# Fitting a nanobody to a YdhG-like protein

The nanobody studied here covers a patch of strands, loops and helices on a YdhG-like domain-containing protein from Hyphomicrobiales. This surface mixes aromatic and small hydrophobic side chains with charged ones, many of them basic.

Target sequence: MSRFDRDLDDLLARRPPGVATMSRALIATLRDIRPDLDATVRLGWGSVNFTHPRLGYLCCVYPGKEHAALVFADGRLLDHPRLVDDDKVKRVRWIPFAPGEAIPVDDIAILLAEAIALRS

Starting nanobody: QVQLVESGGGLVQAGGSLRLSCAASGFTSELYIMAWFRRAPGKEREFVAYISPDGDYTEYTDSVKGRFTISRDHAKNTVSLQMNSLRPEDTAVYYCAKFHVFSYDEYTYWGQGTRVTVSA

Every structure and outcome below comes from computation, and none has been measured. Residues are numbered sequentially along each chain, without an antibody numbering scheme. All mutations are in the binder, whose binding loops are CDR1, CDR2 and CDR3. Each variant is built from and compared with the working design, the best so far.

## Variant 1

Binder Tyr57 rests on target Leu43 and Gly44, Val101 on target Tyr62, and Tyr107 on target Val89 and Lys90. Are tyrosine 57 to leucine, valine 101 to leucine and tyrosine 107 to phenylalanine likely to strengthen binding?

No, together they are probably neutral, so the starting design stays. Leu57 moves to target Arg14 and Leu101 adds target Trp45, while Phe107 loses a hydrogen bond to the target's Lys90 backbone. Gains and losses may cancel.

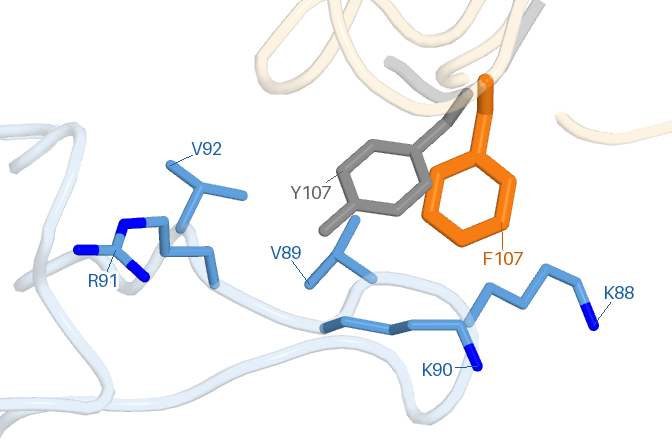
Tyrosine 107 to phenylalanine near target Lys88, Val89 and Lys90, with the old side chain gray, the new orange and target residues blue. In every panel, a dashed line is a polar contact in that particular model; only those that persist from model to model count as bonds in the text.

## Variant 2

Binder Tyr50 touches target Gly44, while His100 and Tyr107 hydrogen-bond to target Asp86 and Lys90, respectively. Should we expect tyrosine 50 to tryptophan, histidine 100 to threonine and tyrosine 107 to valine to keep, gain or lose binding?

They are likely to lose binding. The variant cannot be placed reliably, so contacts offer no explanation.

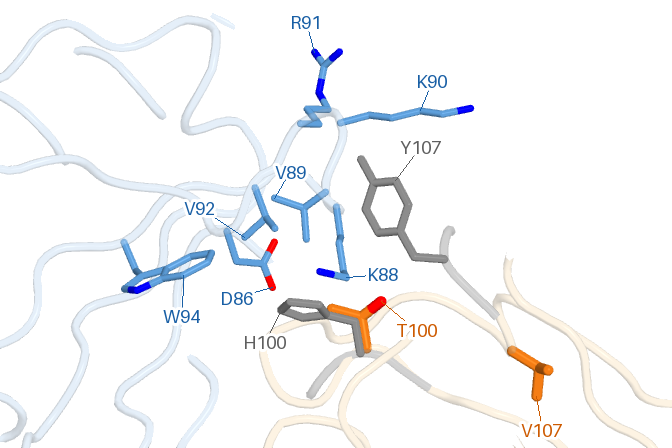
Histidine 100 to threonine and tyrosine 107 to valine, overlaid on the earlier pose near target Asp86, Val89 and Lys90.

## Variant 3

Binder Leu31 grazes target Asp86, Val101 and Phe102 share target Tyr62, and Tyr104 meets target Tyr57. What verdict describes the predicted effect of leucine 31 to phenylalanine, valine 101 to isoleucine, phenylalanine 102 to valine and tyrosine 104 to arginine?

Improvement. It is large, and this becomes the working design. The binder shifts, and Phe31 covers target Tyr62, Ala69, Val71 and Trp94, much of which Phe102 held before. Ile101 reaches target Trp45 and Cys60, Val102 settles against target Tyr57, Val71 and Ala73, and Arg104 pairs with target Asp74 despite nearby positive charges. Supplying the ring from CDR1 may let both loops fit better, though the four contributions are not separated here.

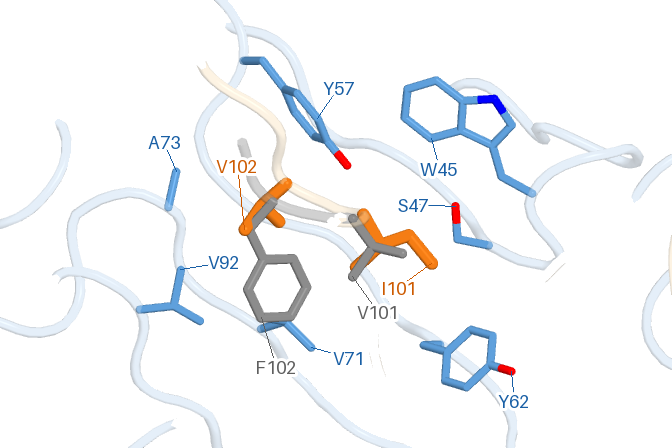
Phenylalanine 102 to valine and valine 101 to isoleucine near target Trp45, Tyr62 and Val71, with the old binder overlaid on the new pose.

## Variant 4

Binder Phe27 touches target Lys88, Ile33 touches target Trp45, and Asp56 forms salt bridges with target Arg15 and Lys65. True or false: phenylalanine 27 to methionine, isoleucine 33 to leucine and aspartate 56 to tryptophan would outperform the working design?

False, the variant is predicted to underperform badly. No dependable pose emerges, though losing the salt bridges is a plausible cause.

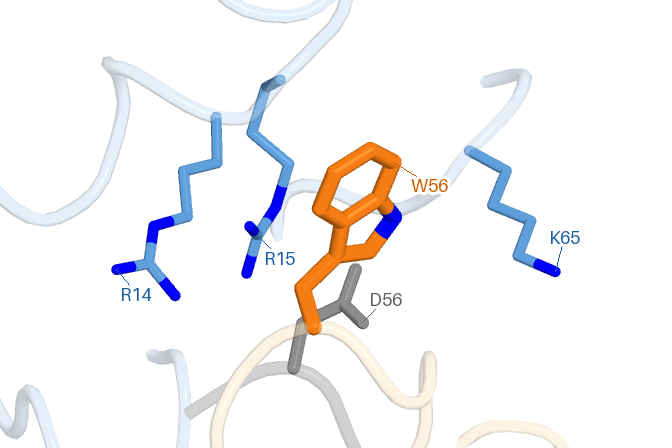
Aspartate 56 to tryptophan beside target Arg14, Arg15 and Lys65.

## Variant 5

Binder Tyr57 now lies against target Leu11, Arg14, Arg15, Gly44 and Gly46, hydrogen-bonding to that leucine's backbone. Is tyrosine 57 to leucine likely to strengthen binding?

No, it probably weakens it. Leu57 keeps only target Arg14. The mutation was tolerated among others in variant 1, perhaps because the tyrosine had less to lose before the pose shifted.

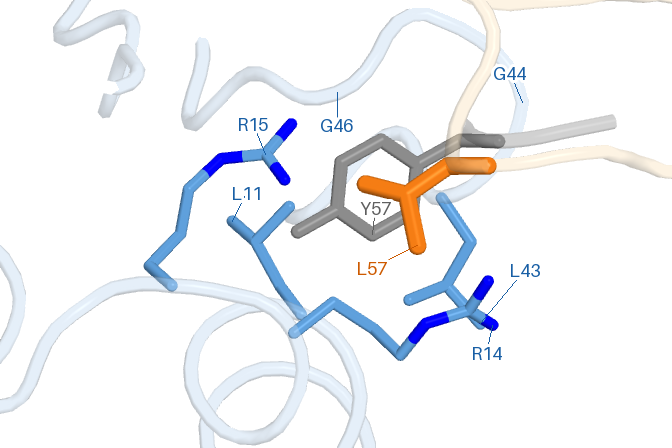
Tyrosine 57 to leucine among target Leu11, Arg14 and Arg15.

## Variant 6

Binder Asp54 forms a salt bridge with target Arg15 and contacts target Tyr62 and Lys65. Is aspartate 54 to glutamate expected to keep, gain or lose binding?

It is likely to lose binding. Glu54 still touches all three, but the salt bridge disappears. The extra carbon may carry the same charge out of position.

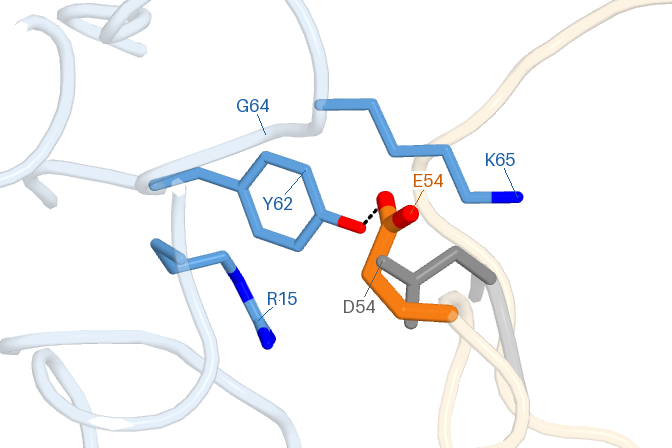
Aspartate 54 to glutamate near target Arg15, Tyr62 and Lys65.

## Variant 7

Binder Phe31 covers the hydrophobic patch, Asp56 pairs with target Arg15 and Lys65, Glu59 hydrogen-bonds to target Gly44, and Tyr107 touches target Val89 and Arg91. What is predicted for phenylalanine 31 to valine, aspartate 56 to threonine, glutamate 59 to glutamine and tyrosine 107 to phenylalanine?

Decline. It is steep, and the pose is uncertain. Removing a ring and two charges may undermine several anchors at once.

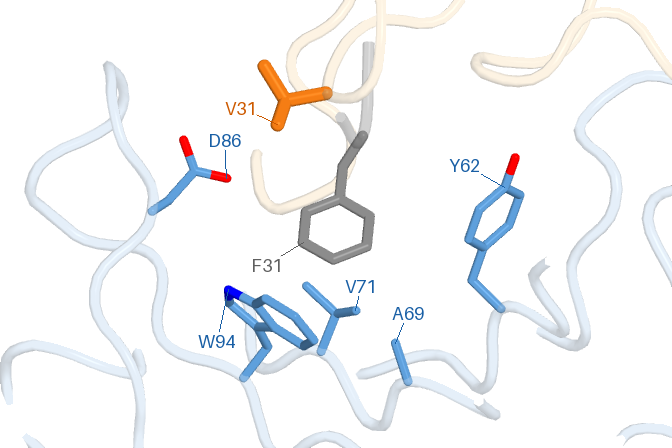
Phenylalanine 31 to valine, overlaid on the earlier pose near target Tyr62, Val71 and Trp94.

## Variant 8

Binder Phe31 spans target Tyr62, Ala69, Val71 and Trp94. True or false: phenylalanine 31 to leucine would beat the working design?

False, it is expected to fall short. Leu31 keeps the two aromatic partners but misses target Ala69 and Val71. This single reversal suggests that the ring contributes to the gain in variant 3.

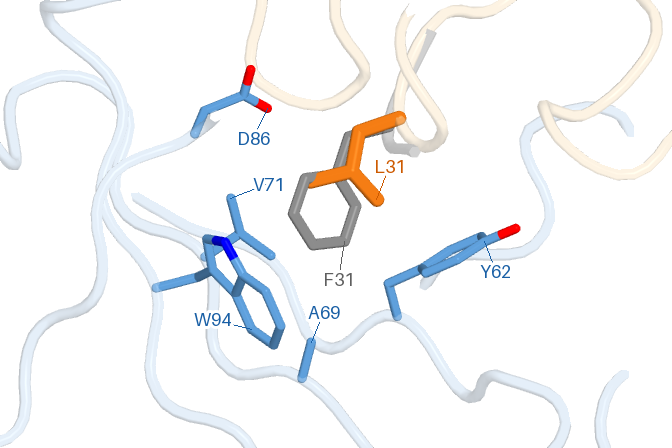
Phenylalanine 31 to leucine against target Tyr62, Ala69, Val71 and Trp94.

## Variant 9

Binder Ile33 and Ile101 touch target Trp45, while binder Asp54 and Tyr57 engage target Arg15. Are isoleucine 33 to valine, aspartate 54 to glutamate, tyrosine 57 to leucine and isoleucine 101 to valine likely to strengthen binding?

No, they probably weaken it. Val33 keeps target Trp45, but Val101 loses it. Glu54 and Leu57 repeat the losses each shows alone, which may be explanation enough.

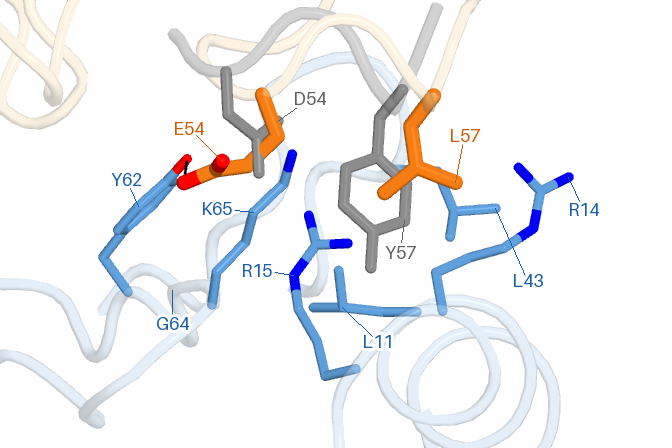
Tyrosine 57 to leucine and aspartate 54 to glutamate near target Arg14, Arg15 and Lys65.

## Variant 10

Binder Glu30, Ile33 and Pro53 lean on target Trp94, Trp45 and Tyr62, respectively. Should glutamate 30 to arginine, isoleucine 33 to valine and proline 53 to serine keep, gain or lose binding?

They are likely to gain binding, and all three join the working design. Arg30 and Val33 retain their partners, Ser53 hydrogen-bonds to target Tyr62, and binder Thr28 gains a backbone bond with target Lys88. These bonds may help, but no mutation can be credited alone.

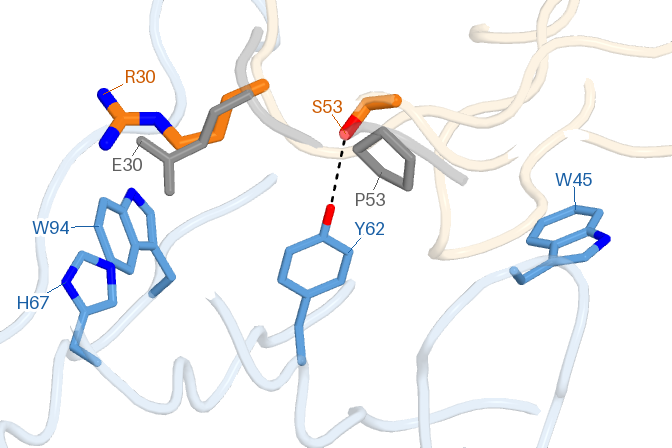
Glutamate 30 to arginine and proline 53 to serine near target Tyr62 and Trp94.

## Variant 11

Binder Asp56 bridges target Arg15 and Lys65, and its backbone hydrogen-bonds to target Arg14. Which word sums up the predicted effect of aspartate 56 to tryptophan?

Decline. The drop is large and leaves no trustworthy pose. A bulky neutral ring presumably cannot replace a small acid between two positive charges, which could also explain variant 4.

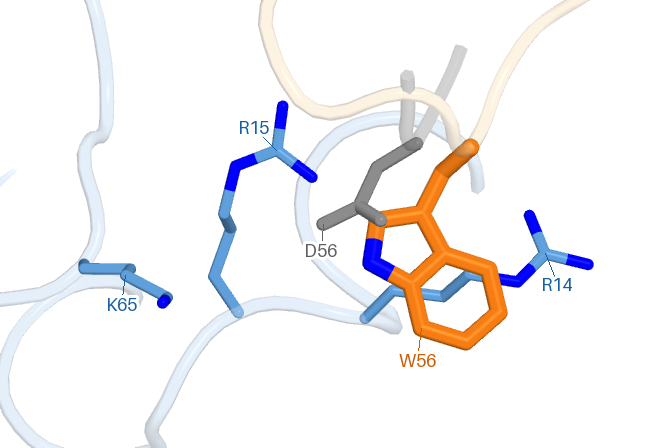
Aspartate 56 to tryptophan near target Arg14, Arg15 and Lys65.

## Variant 12

Binder Tyr57 still hydrogen-bonds to target Leu11 and nestles among the neighboring arginines and glycines. True or false: tyrosine 57 to isoleucine would outperform the working design?

False, it is predicted to do far worse. Ile57 touches only target Arg14, and binder Ser53 loses its bond to target Tyr62. A branched aliphatic chain seems unable to replace the ring and hydroxyl.

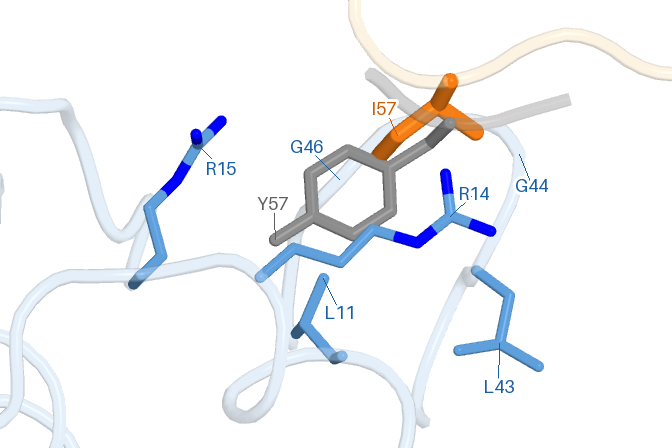
Tyrosine 57 to isoleucine among target Leu11, Arg14 and Gly44.

## Variant 13

Binder Tyr50 sits against target Gly44 and Trp45. Is tyrosine 50 to glutamate likely to strengthen binding?

Yes, likely, and the mutation is carried forward. Glu50 keeps target Gly44, hydrogen-bonds to target Trp45 and forms a salt bridge with target Arg42. These polar partners probably suit a carboxylate better than a ring. The gain comes even though binder Arg104 loses its salt bridge with target Asp74.

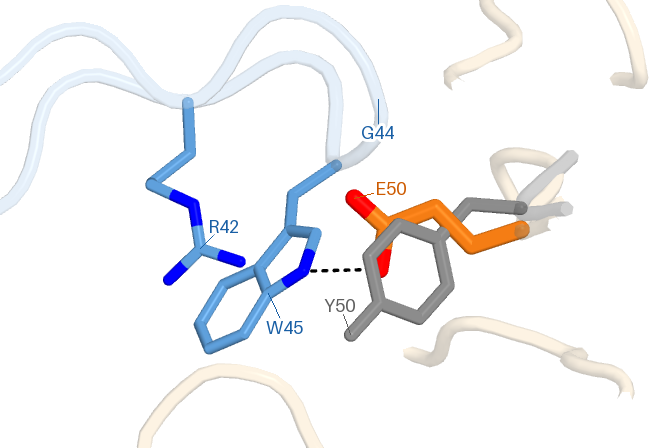
Tyrosine 50 to glutamate beside target Arg42, Gly44 and Trp45.

## Variant 14

In the new working design, binder Tyr57 retains its packing and its bond to target Leu11. Is tyrosine 57 to leucine expected to keep, gain or lose binding here?

It is likely to lose binding. Leu57 reaches target Leu11, Arg14 and Leu43, but this apparently cannot make up for the missing hydrogen bond and ring contacts.

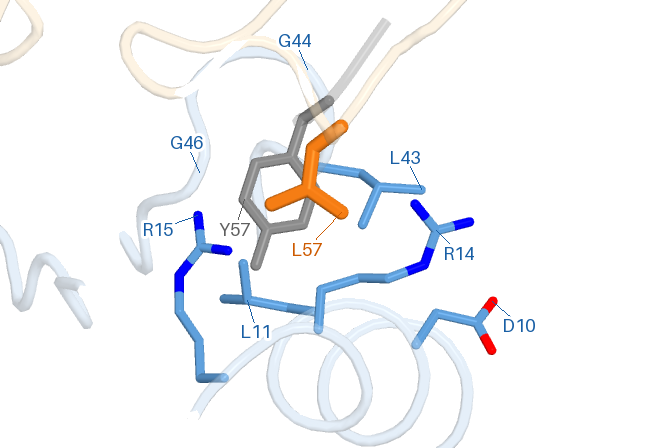
Tyrosine 57 to leucine near target Leu11, Arg14 and Leu43.

## Variant 15

Binder Phe31 now touches target Asp86 as well as the hydrophobic patch. What is the expected consequence of phenylalanine 31 to leucine?

Decline. This time it is large. Leu31 holds target Tyr62 and Asp86 but loses target Ala69, Val71 and Trp94, again suggesting that leucine cannot span the patch.

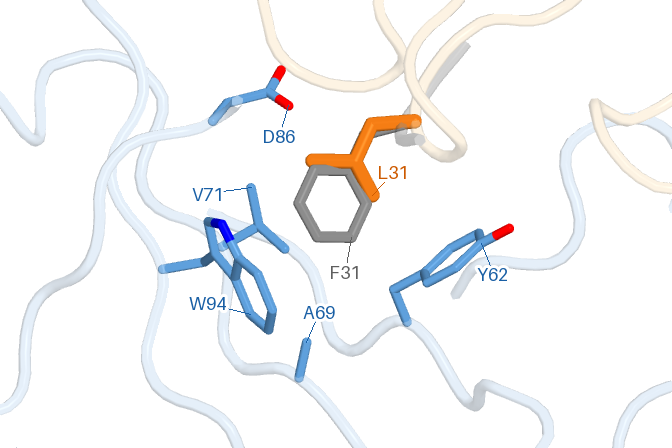
Phenylalanine 31 to leucine near target Tyr62, Asp86 and Trp94.

## Variant 16

Binder Phe31 and Ser53 contact target Tyr62, while binder Val33 and Glu50 contact target Trp45. True or false: phenylalanine 31 to tyrosine, valine 33 to tryptophan, glutamate 50 to glutamine and serine 53 to arginine would beat the working design?

False, the variant is predicted to fall far behind. Crowding and a lost negative charge may contribute, but no reliable structure shows this.

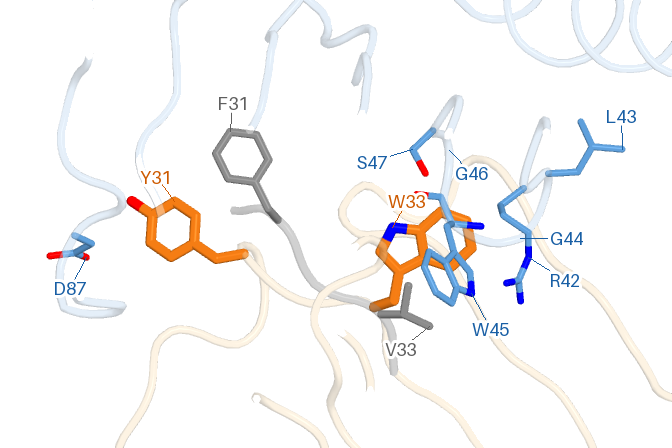
Phenylalanine 31 to tyrosine and valine 33 to tryptophan, overlaid on the earlier pose with target Arg42, Trp45 and Asp87.

## Variant 17

Binder Phe31 covers the hydrophobic patch, Glu50 pairs with target Arg42, and binder Tyr57 bonds to target Leu11. Are phenylalanine 31 to leucine, glutamate 50 to tyrosine and tyrosine 57 to leucine likely to strengthen binding?

No, they probably weaken it greatly. The pose is unresolved, but each new residue fares worse in a single-mutation comparison, so the losses plausibly accumulate.

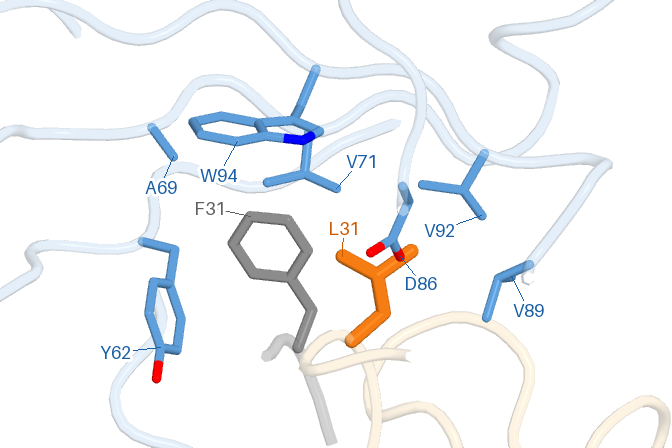
Phenylalanine 31 to leucine, overlaid on the earlier pose near target Tyr62, Val71 and Trp94.

## Variant 18

Binder Glu50 engages target Arg42, Gly44 and Trp45. Should glutamate 50 to asparagine keep, gain or lose binding?

It is likely to lose binding. Asn50 only brushes target Gly44 and Trp45. Being neutral, it cannot form the salt bridge, and it seems too short for the hydrogen bond.

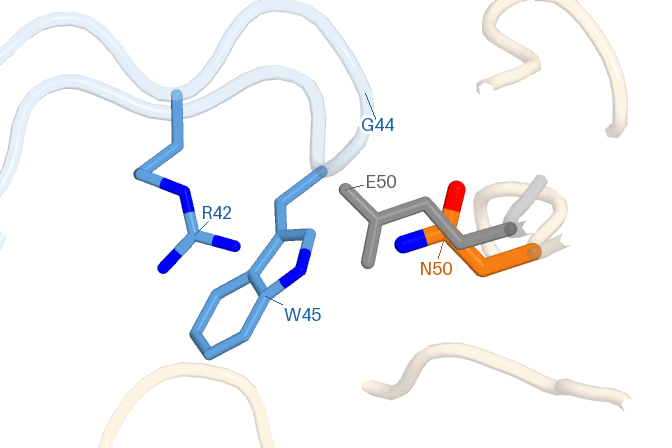
Glutamate 50 to asparagine beside target Arg42, Gly44 and Trp45.

## What this target wants

The best design is variant 13, which also carries the mutations of variants 3 and 10. Its interface is confidently modelled, and it is predicted to bind far better than the start.

Final sequence: QVQLVESGGGLVQAGGSLRLSCAASGFTSRFYVMAWFRRAPGKEREFVAEISSDGDYTEYTDSVKGRFTISRDHAKNTVSLQMNSLRPEDTAVYYCAKFHIVSRDEYTYWGQGTRVTVSA

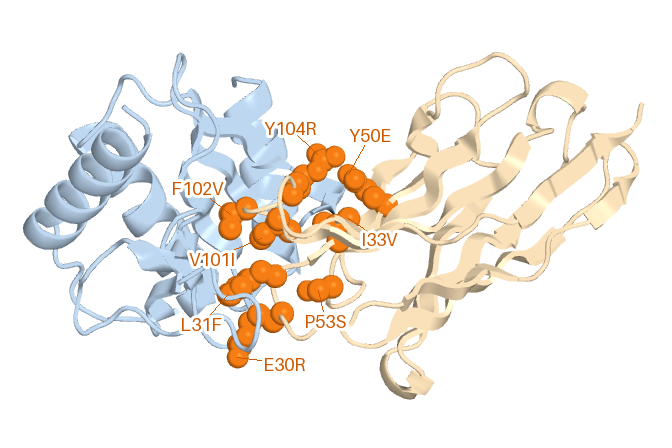
The final complex, with the target pale blue, the binder pale orange and side chains that differ from the start as orange spheres.

The predictions favor two aromatic anchors on the binder: phenylalanine at 31, covering target Tyr62, Ala69, Val71 and Trp94, and tyrosine at 57, reaching the target's Leu11 backbone. They also favor acids of suitable length facing basic residues: glutamate at 50 for target Arg42, and aspartates at 54 and 56 for the target's Arg15 and Lys65 region.

In CDR3, binder Ile101 and Val102 supply aliphatic packing around target Cys60, while binder His100 and Tyr107 hydrogen-bond to target Asp86 and Lys90. Compact side chains at binder 33 and 53 fit beside target Trp45 and Tyr62. These positions change only in groups, so their preferences are less certain.

The predictions argue against aliphatic replacements for either aromatic anchor, a longer acid at 54, tryptophan at 56, and tyrosine or asparagine at 50. On this surface, even a conservative mutation can lower predicted binding when it gives up a precise fit.